# Antibody Fv variants against an HTH hxlR-type domain-containing protein

The target is an HTH hxlR-type domain-containing protein from the Terrabacteria group: MMQNDLPECGVARFLVLLEGPWATLIVRELLHGSLRFGELRDRLPGISPHTLTSRLRQFEAHGLVTRTVFAEVPPRVEYALTPLGLQLRTVLDAMAEWALAVPATRP

Starting Fv, with the heavy chain (HC) and light chain (LC) each numbered sequentially: VH: QVQLVQSGAEVKKPGASVKVSCKAFGYTFTERDMHWVRQAPGQGLEWVGWINPDSGETNYAQKFQGRVTMTRDTSISTAYMELSRLRSDDTAVYYCARALLFSFAVLIWGQGTMVTVSS VL: DIQMTQSPSSVSASVGDRVTIACRASESIDMFLNWYQQRPGKAPQLLIYAASLLASGVPSRFSGSGSGTDFTLTINSLQPEDFATYYCQQEKQFPLTFGGGTKLEIK

Co-folded model of the target and the binder:
């Protein structure tokens, strides 16, 4: 979908932003401060550069991540969570703590 | 139920080492970071350091660099903190505490291990 | 290192009172502040994280507010079980640091 519109329903809005195996892991890796693209990729084994790029652009477009370009040769680019992006981790922690209680298999 | 069970109290002389264990129950041990926090008698809380139980990566407060080693054994879901060259001001209750996944807030605390260092 | 200063160091109050505890960071920690309660002889327990979000099972009489450098914990209508020591803790950066504590005593 090429539009930046989010659904009015809050849960649907959350799912559009954070679905898939990589979105929440990217948030987790940025918890401790800014990282370069290569550092993020190295911390996320198995992520393709295309997927990482796409997610970071989506996060930047919706105000969850800032992308900072430092004037060097070649330019240094770093990504960091915004205050809004950092608030997201508390929501994710509530979900993750609940999920720890879910049994692997119900008899 | 989720809990952390620590090894028993220790009495040590200055210059010795102590190794405190922390066994995790009720969750997948490698899925959450483990912190160590100490509290001297009548005093506040002091962060000692942190271990990622999956990778073994650690971070220690500068005050403890060179004296503390945090390890784990994933086969028995147990974290360890070893503190060497003990001094009397290392006398404290040492807690292990399991962090949340997306923050450094610690949710589940062990019962604490009293380490007494006296000559 | 980020120093955390709590005030007051102790406060005497009666059941039913409203109590406010302050915590000040030596530099901005955005909203990366947690509050813990420690009853005598017990391990600490998480009360509030992300400055204002109640941990699971924490009564609604507890609330947290603030951002940047100045934060407060408020207890509305004190109960007997609330007589304990309260600690703030920043999680903006390593090393994680705690305030010196505020002891809440029965008047």

All structures and effects on binding described here are computed predictions, not measurements.

## Round 1: HC Phe102Leu

Leucine replaces the aromatic HC Phe102 in CDR-H3. The parent, meaning the best design so far, is the starting Fv, which has no reliable placement on the target and so no assignable contacts. The variant is predicted to bind more weakly. Its placement is also uncertain, but the result hints that hydrophobicity alone is not enough here.

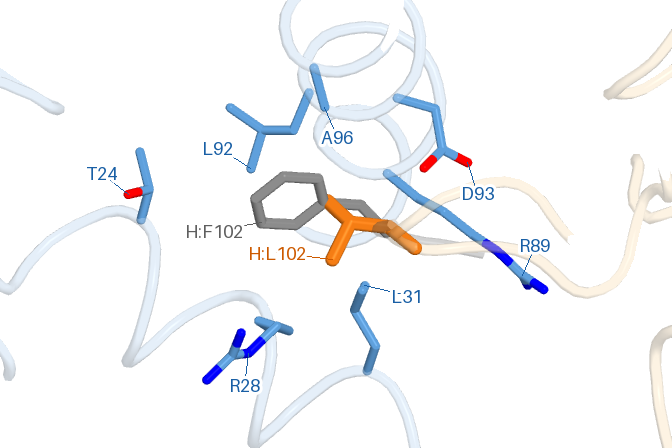
HC Phe102Leu with target Arg28, Leu31 and Leu92, showing the old side chain in gray, the new one in orange and target residues in blue. In every panel, a dashed line is a polar contact in that particular model; the text follows the consensus of the predictions, so the two can differ.

## Round 2: HC Phe102Gly and LC Met31Ile

HC Phe102 loses its side chain, while LC Met31 in CDR-L1 becomes a branched isoleucine. Computed binding goes down. No dependable pose emerges, and the two effects cannot be separated.

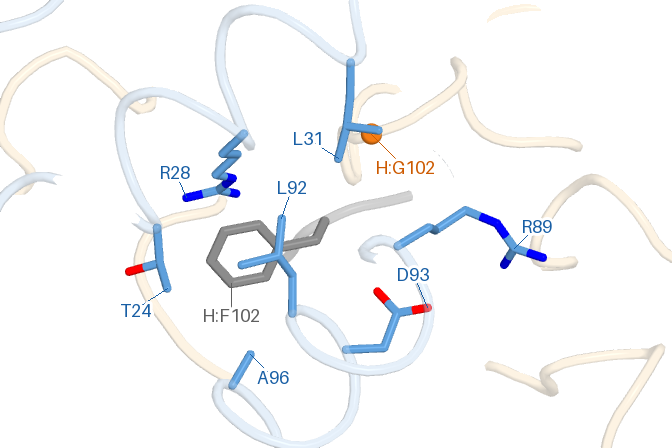
HC Phe102Gly with target Thr24, Arg28, Leu31 and Leu92.

## Round 3: HC Arg32Thr and HC Leu101Thr

Threonine replaces both the positive HC Arg32 in CDR-H1 and the hydrophobic HC Leu101 in CDR-H3. The pair scores below the parent. Either the lost charge or the lost nonpolar surface could matter, but the complex is too uncertain to tell.

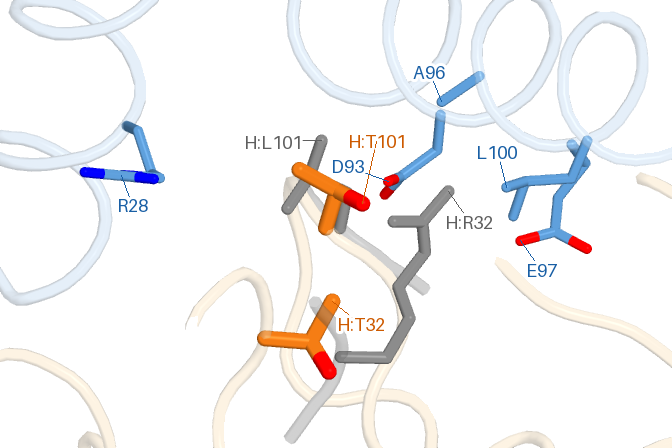
HC Arg32Thr and HC Leu101Thr with target Asp93, Ala96 and Glu97.

## Round 4: HC Phe102Trp and HC Phe104Ser

One CDR-H3 phenylalanine grows into tryptophan and the other shrinks to a polar serine. Predicted affinity falls. The Fv still has no settled position, so contacts offer no explanation.

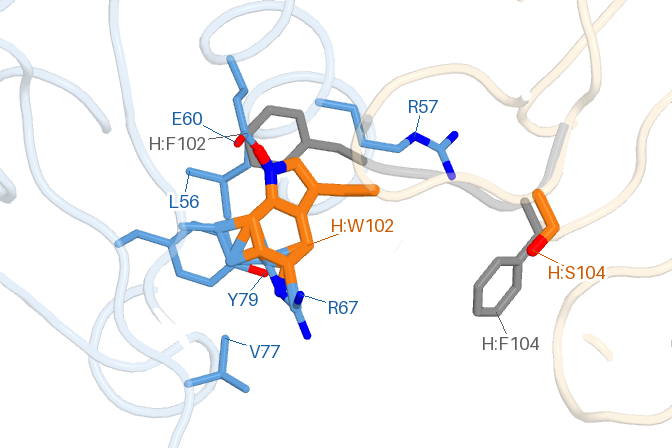
HC Phe102Trp and HC Phe104Ser with target Leu56, Arg57, Glu60 and Tyr79, the parent laid onto the variant's pose.

## Round 5: HC Phe102Thr

A small, hydroxyl-bearing threonine takes the place of HC Phe102. This variant is predicted to bind worse, again without a trustworthy pose. Together with the leucine result, this suggests that the ring's size or shape matters.

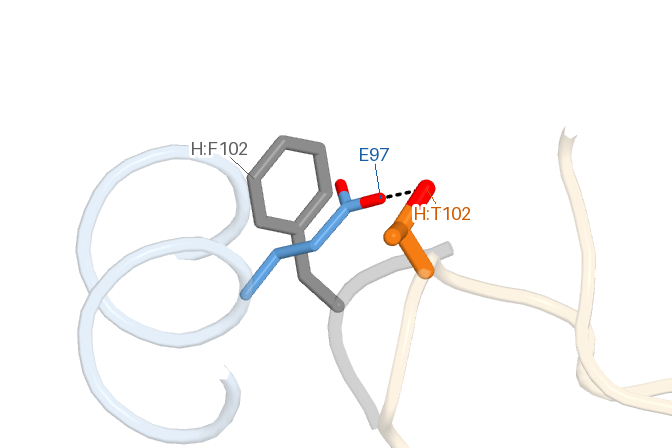
HC Phe102Thr with target Glu97, the parent laid onto the variant's pose.

## Round 6: HC Asp33Trp

In CDR-H1, the short, acidic HC Asp33 becomes a bulky tryptophan. The mutation scores below the parent. With the docking unresolved, it is unclear whether the added bulk or the missing charge is responsible.

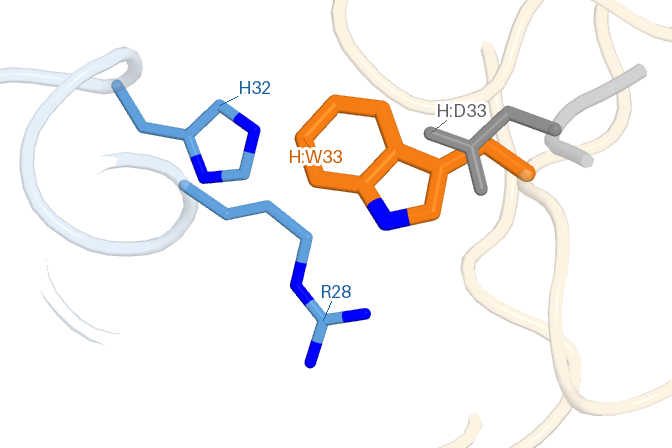
HC Asp33Trp with target Arg28 and His32.

## Round 7: HC Ser103Asn

HC Ser103 in CDR-H3 trades its hydroxyl for a larger amide. Computed binding goes down. Both side chains can form hydrogen bonds, so size may be the issue, though neither structure is reliable enough to show it.

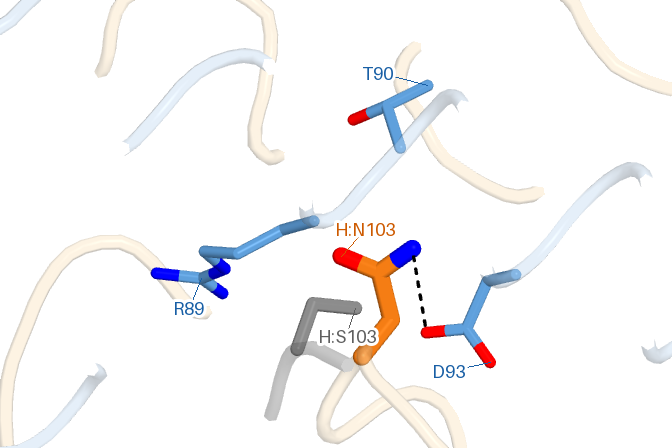
HC Ser103Asn with target Arg89, Thr90 and Asp93.

## Round 8: HC Leu101Val and LC Phe32Asp

HC Leu101 shortens to valine, and the aromatic LC Phe32 in CDR-L1 becomes an acid. The variant is predicted to bind more weakly. Both mutations remove nonpolar surface, but there is no firm pose to tie the result to either.

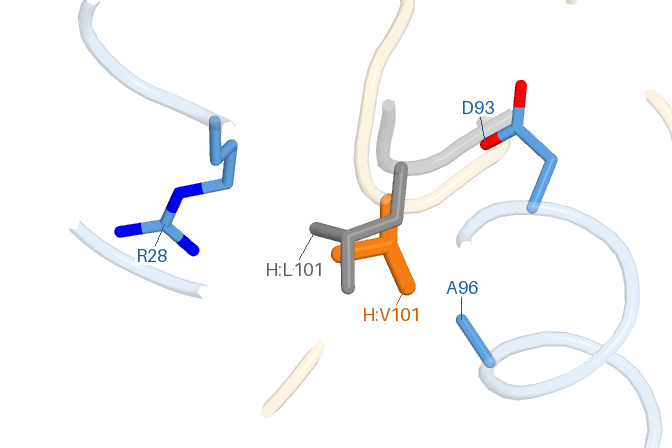
HC Leu101Val with target Arg28, Asp93 and Ala96.

## Round 9: HC Phe104Arg

Still on the starting Fv, HC Phe104 becomes a long, positively charged arginine. Predicted affinity rises sharply, and this variant becomes the parent.

The Fv now takes a well-defined position, with HC Arg104 against target His32, a loop residue. Arginine's flat guanidinium group can lie against a ring while remaining well solvated, which may suit this polar spot better than phenylalanine does. That contact alone may not account for so large a change.

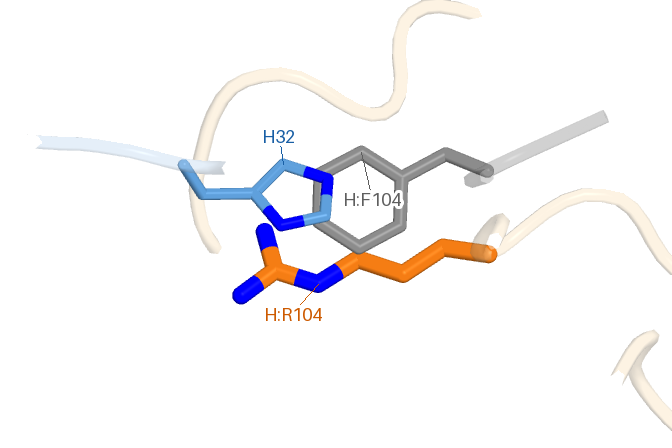
HC Phe104Arg with target His32.

## Round 10: HC Arg32Glu and LC Tyr49Asp

Acids replace HC Arg32, which forms a salt bridge with target Glu97, and the framework residue LC Tyr49, which rests on target Thr90. The double mutant is predicted to bind worse.

HC Glu32 now puts negative charge beside target Glu97. LC Asp49 gains a salt bridge to target Arg89 but also lies near the like-charged target Asp93. Elsewhere, HC Leu101 gains contact with target Arg28, while HC Ser103 loses a hydrogen bond to target Asp93 and LC Phe32 loses contact with target Arg89. Repulsion from the target's acidic helix is a likely cause, though neither mutation is tested alone.

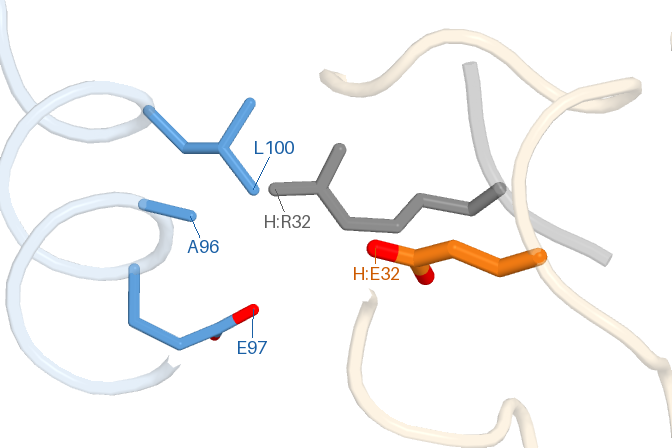
HC Arg32Glu with target Ala96, Glu97 and Leu100.

## Round 11: HC Phe102Asn

Asparagine replaces HC Phe102, which in the parent nestles among target Thr24, Arg28, Leu31, Arg89, Leu92 and Asp93 and makes a backbone hydrogen bond to that aspartate. Computed binding goes down steeply, and the Fv can no longer be placed with confidence.

The ring probably anchors the loop in a pocket formed by leucines and the nonpolar parts of polar residues. A small amide would fill this space poorly and be costly to bury. The earlier leucine and threonine results fit the same need for a large nonpolar ring.

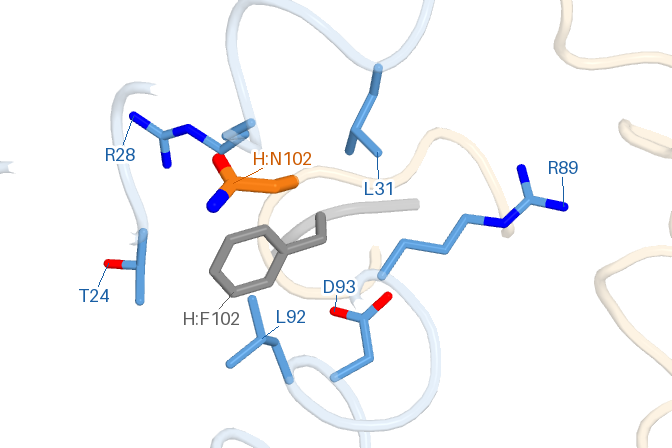
HC Phe102Asn with target Thr24, Arg28, Leu31, Arg89, Leu92 and Asp93, the variant laid onto the parent's pose.

## Round 12: HC Arg98Asp

HC Arg98, at the base of CDR-H3, also forms a salt bridge with target Glu97, and aspartate reverses its charge. The variant scores far below the parent and has no dependable pose. The likely reason is that a short acid cannot maintain the ion pair and may repel the glutamate instead.

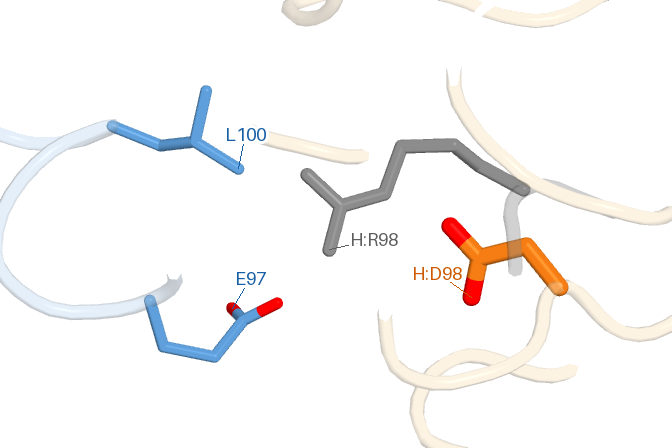
HC Arg98Asp with target Glu97 and Leu100.

## Round 13: HC Arg32Lys

Lysine, also positive, replaces HC Arg32 opposite its salt-bridge partner, target Glu97. Predicted affinity falls. The salt bridge survives, so the contacts do not explain the drop. Arginine's broader end group, with more hydrogen-bond donors, may offer something beyond charge.

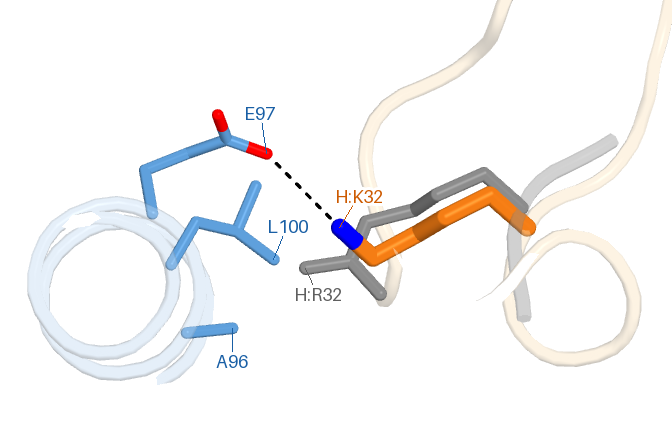
HC Arg32Lys with target Ala96, Glu97 and Leu100.

## Round 14: LC Met31Thr

LC Met31, whose backbone hydrogen-bonds to target Arg89, becomes threonine. The variant is predicted to bind more tightly, so the mutation joins HC Phe104Arg in the parent.

LC Thr31 keeps the backbone bond and adds a side-chain hydrogen bond to the same arginine. Its hydroxyl is a better acceptor than methionine's sulfur, which plausibly explains the gain. Target His32 also changes partners, gaining a hydrogen bond with HC Arg104 and losing one with LC Glu91.

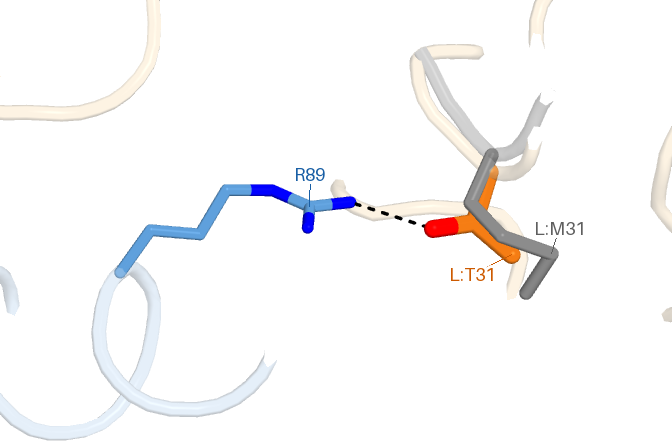
LC Met31Thr with target Arg89.

## Round 15: HC Ser103Asn

The mutation from round 7 is made on the current parent, where HC Ser103 hydrogen-bonds to target Asp93 through both backbone and side chain. The variant is predicted to bind far worse, and its placement becomes uncertain. Serine probably has just the reach for both bonds, whereas the longer asparagine may push the loop out of position.

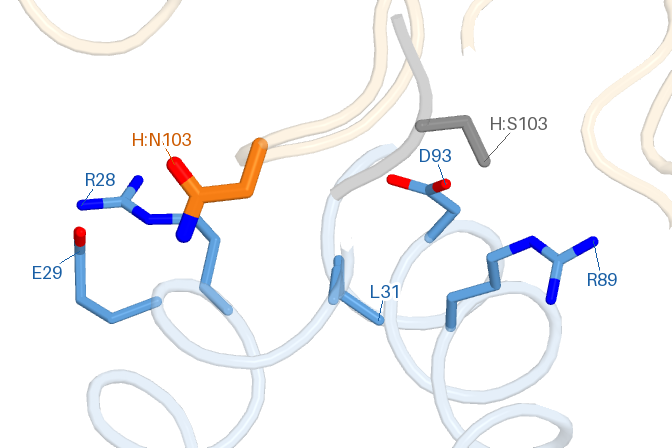
HC Ser103Asn with target Arg28, Arg89 and Asp93, the variant laid onto the parent's pose.

## Round 16: HC Arg104Thr

Threonine replaces HC Arg104, which lies against target His32 and hydrogen-bonds to it. Predicted affinity falls a long way. HC Thr104 makes no consistent contact with the target, and LC Thr31 loses its backbone bond to target Arg89. Threonine seems too short to reach the histidine, and since phenylalanine also does much worse than arginine, this position probably needs both length and a polar or charged tip.

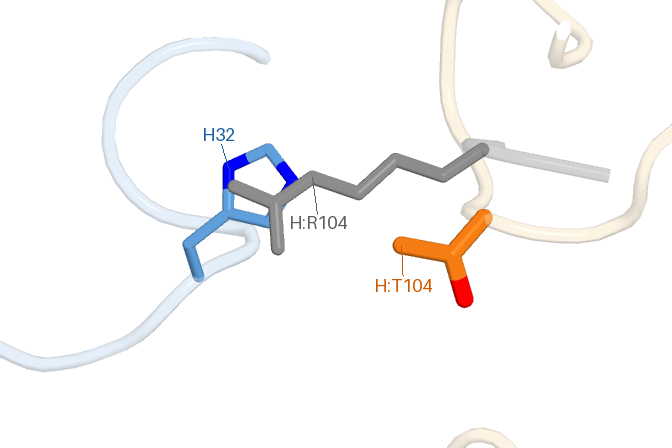
HC Arg104Thr with target His32.

## Round 17: HC Pro53Thr and LC Leu53Ala

HC Pro53 in CDR-H2, which has no lasting target contact, becomes threonine. LC Leu53 in CDR-L2, which touches target Thr90, becomes alanine. Computed binding goes up, and both mutations are kept.

HC Thr53 likewise makes no steady contact, LC Ala53 still touches target Thr90, and HC Arg104 stays against target His32 but loses its hydrogen bond. These contacts do not explain the gain, and neither mutation can be credited alone.

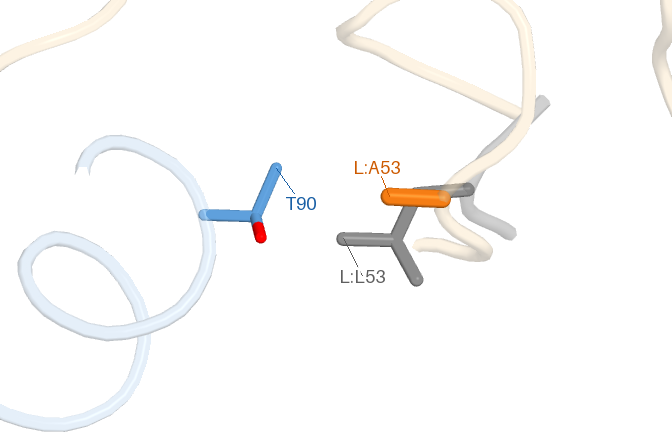
LC Leu53Ala with target Thr90.

## HC Pro53Thr, HC Phe104Arg, LC Met31Thr and LC Leu53Ala together

The best design overall carries these four mutations, has a confidently modelled interface and is predicted to bind far more tightly than the starting Fv.

Final sequence: VH: QVQLVQSGAEVKKPGASVKVSCKAFGYTFTERDMHWVRQAPGQGLEWVGWINTDSGETNYAQKFQGRVTMTRDTSISTAYMELSRLRSDDTAVYYCARALLFSRAVLIWGQGTMVTVSS VL: DIQMTQSPSSVSASVGDRVTIACRASESIDTFLNWYQQRPGKAPQLLIYAASALASGVPSRFSGSGSGTDFTLTINSLQPEDFATYYCQQEKQFPLTFGGGTKLEIK

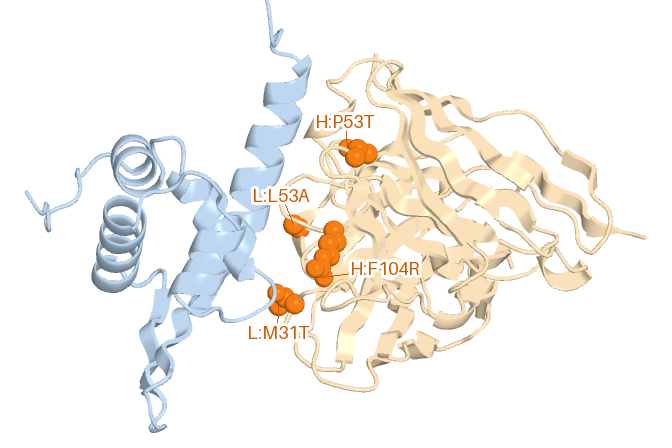
The final complex, with the target in pale blue, the Fv in pale orange and side chains that differ from the start as orange spheres.

## What this target wants from a binder

The predictions favor an interface centered on CDR-H3. It uses phenylalanine at HC 102 to fill the pocket around target Leu31 and Leu92, a compact serine at HC 103 to hydrogen-bond to target Asp93, and arginine at HC 104 to lie against target His32.

They also favor arginines at HC 32 and HC 98, paired with target Glu97. In the final model, HC Arg32 additionally hydrogen-bonds to the backbone of target Ala96, which may be why lysine falls short. Nearby, HC Tyr27 covers target Leu100, HC Leu101 meets target Ala96, and HC Leu100 and HC Leu107 rest on target Glu97.

On the light chain, threonine at LC 31 is favored as a partner for target Arg89. LC Phe32 lies against target His32, Leu86 and Arg89, while LC Tyr49 and LC Ala53 touch target Thr90, though none of these three positions is varied alone.

The predictions disfavor acids facing target Asp93 or Glu97, smaller or polar replacements for HC Phe102, asparagine at HC 103, and threonine or phenylalanine at HC 104.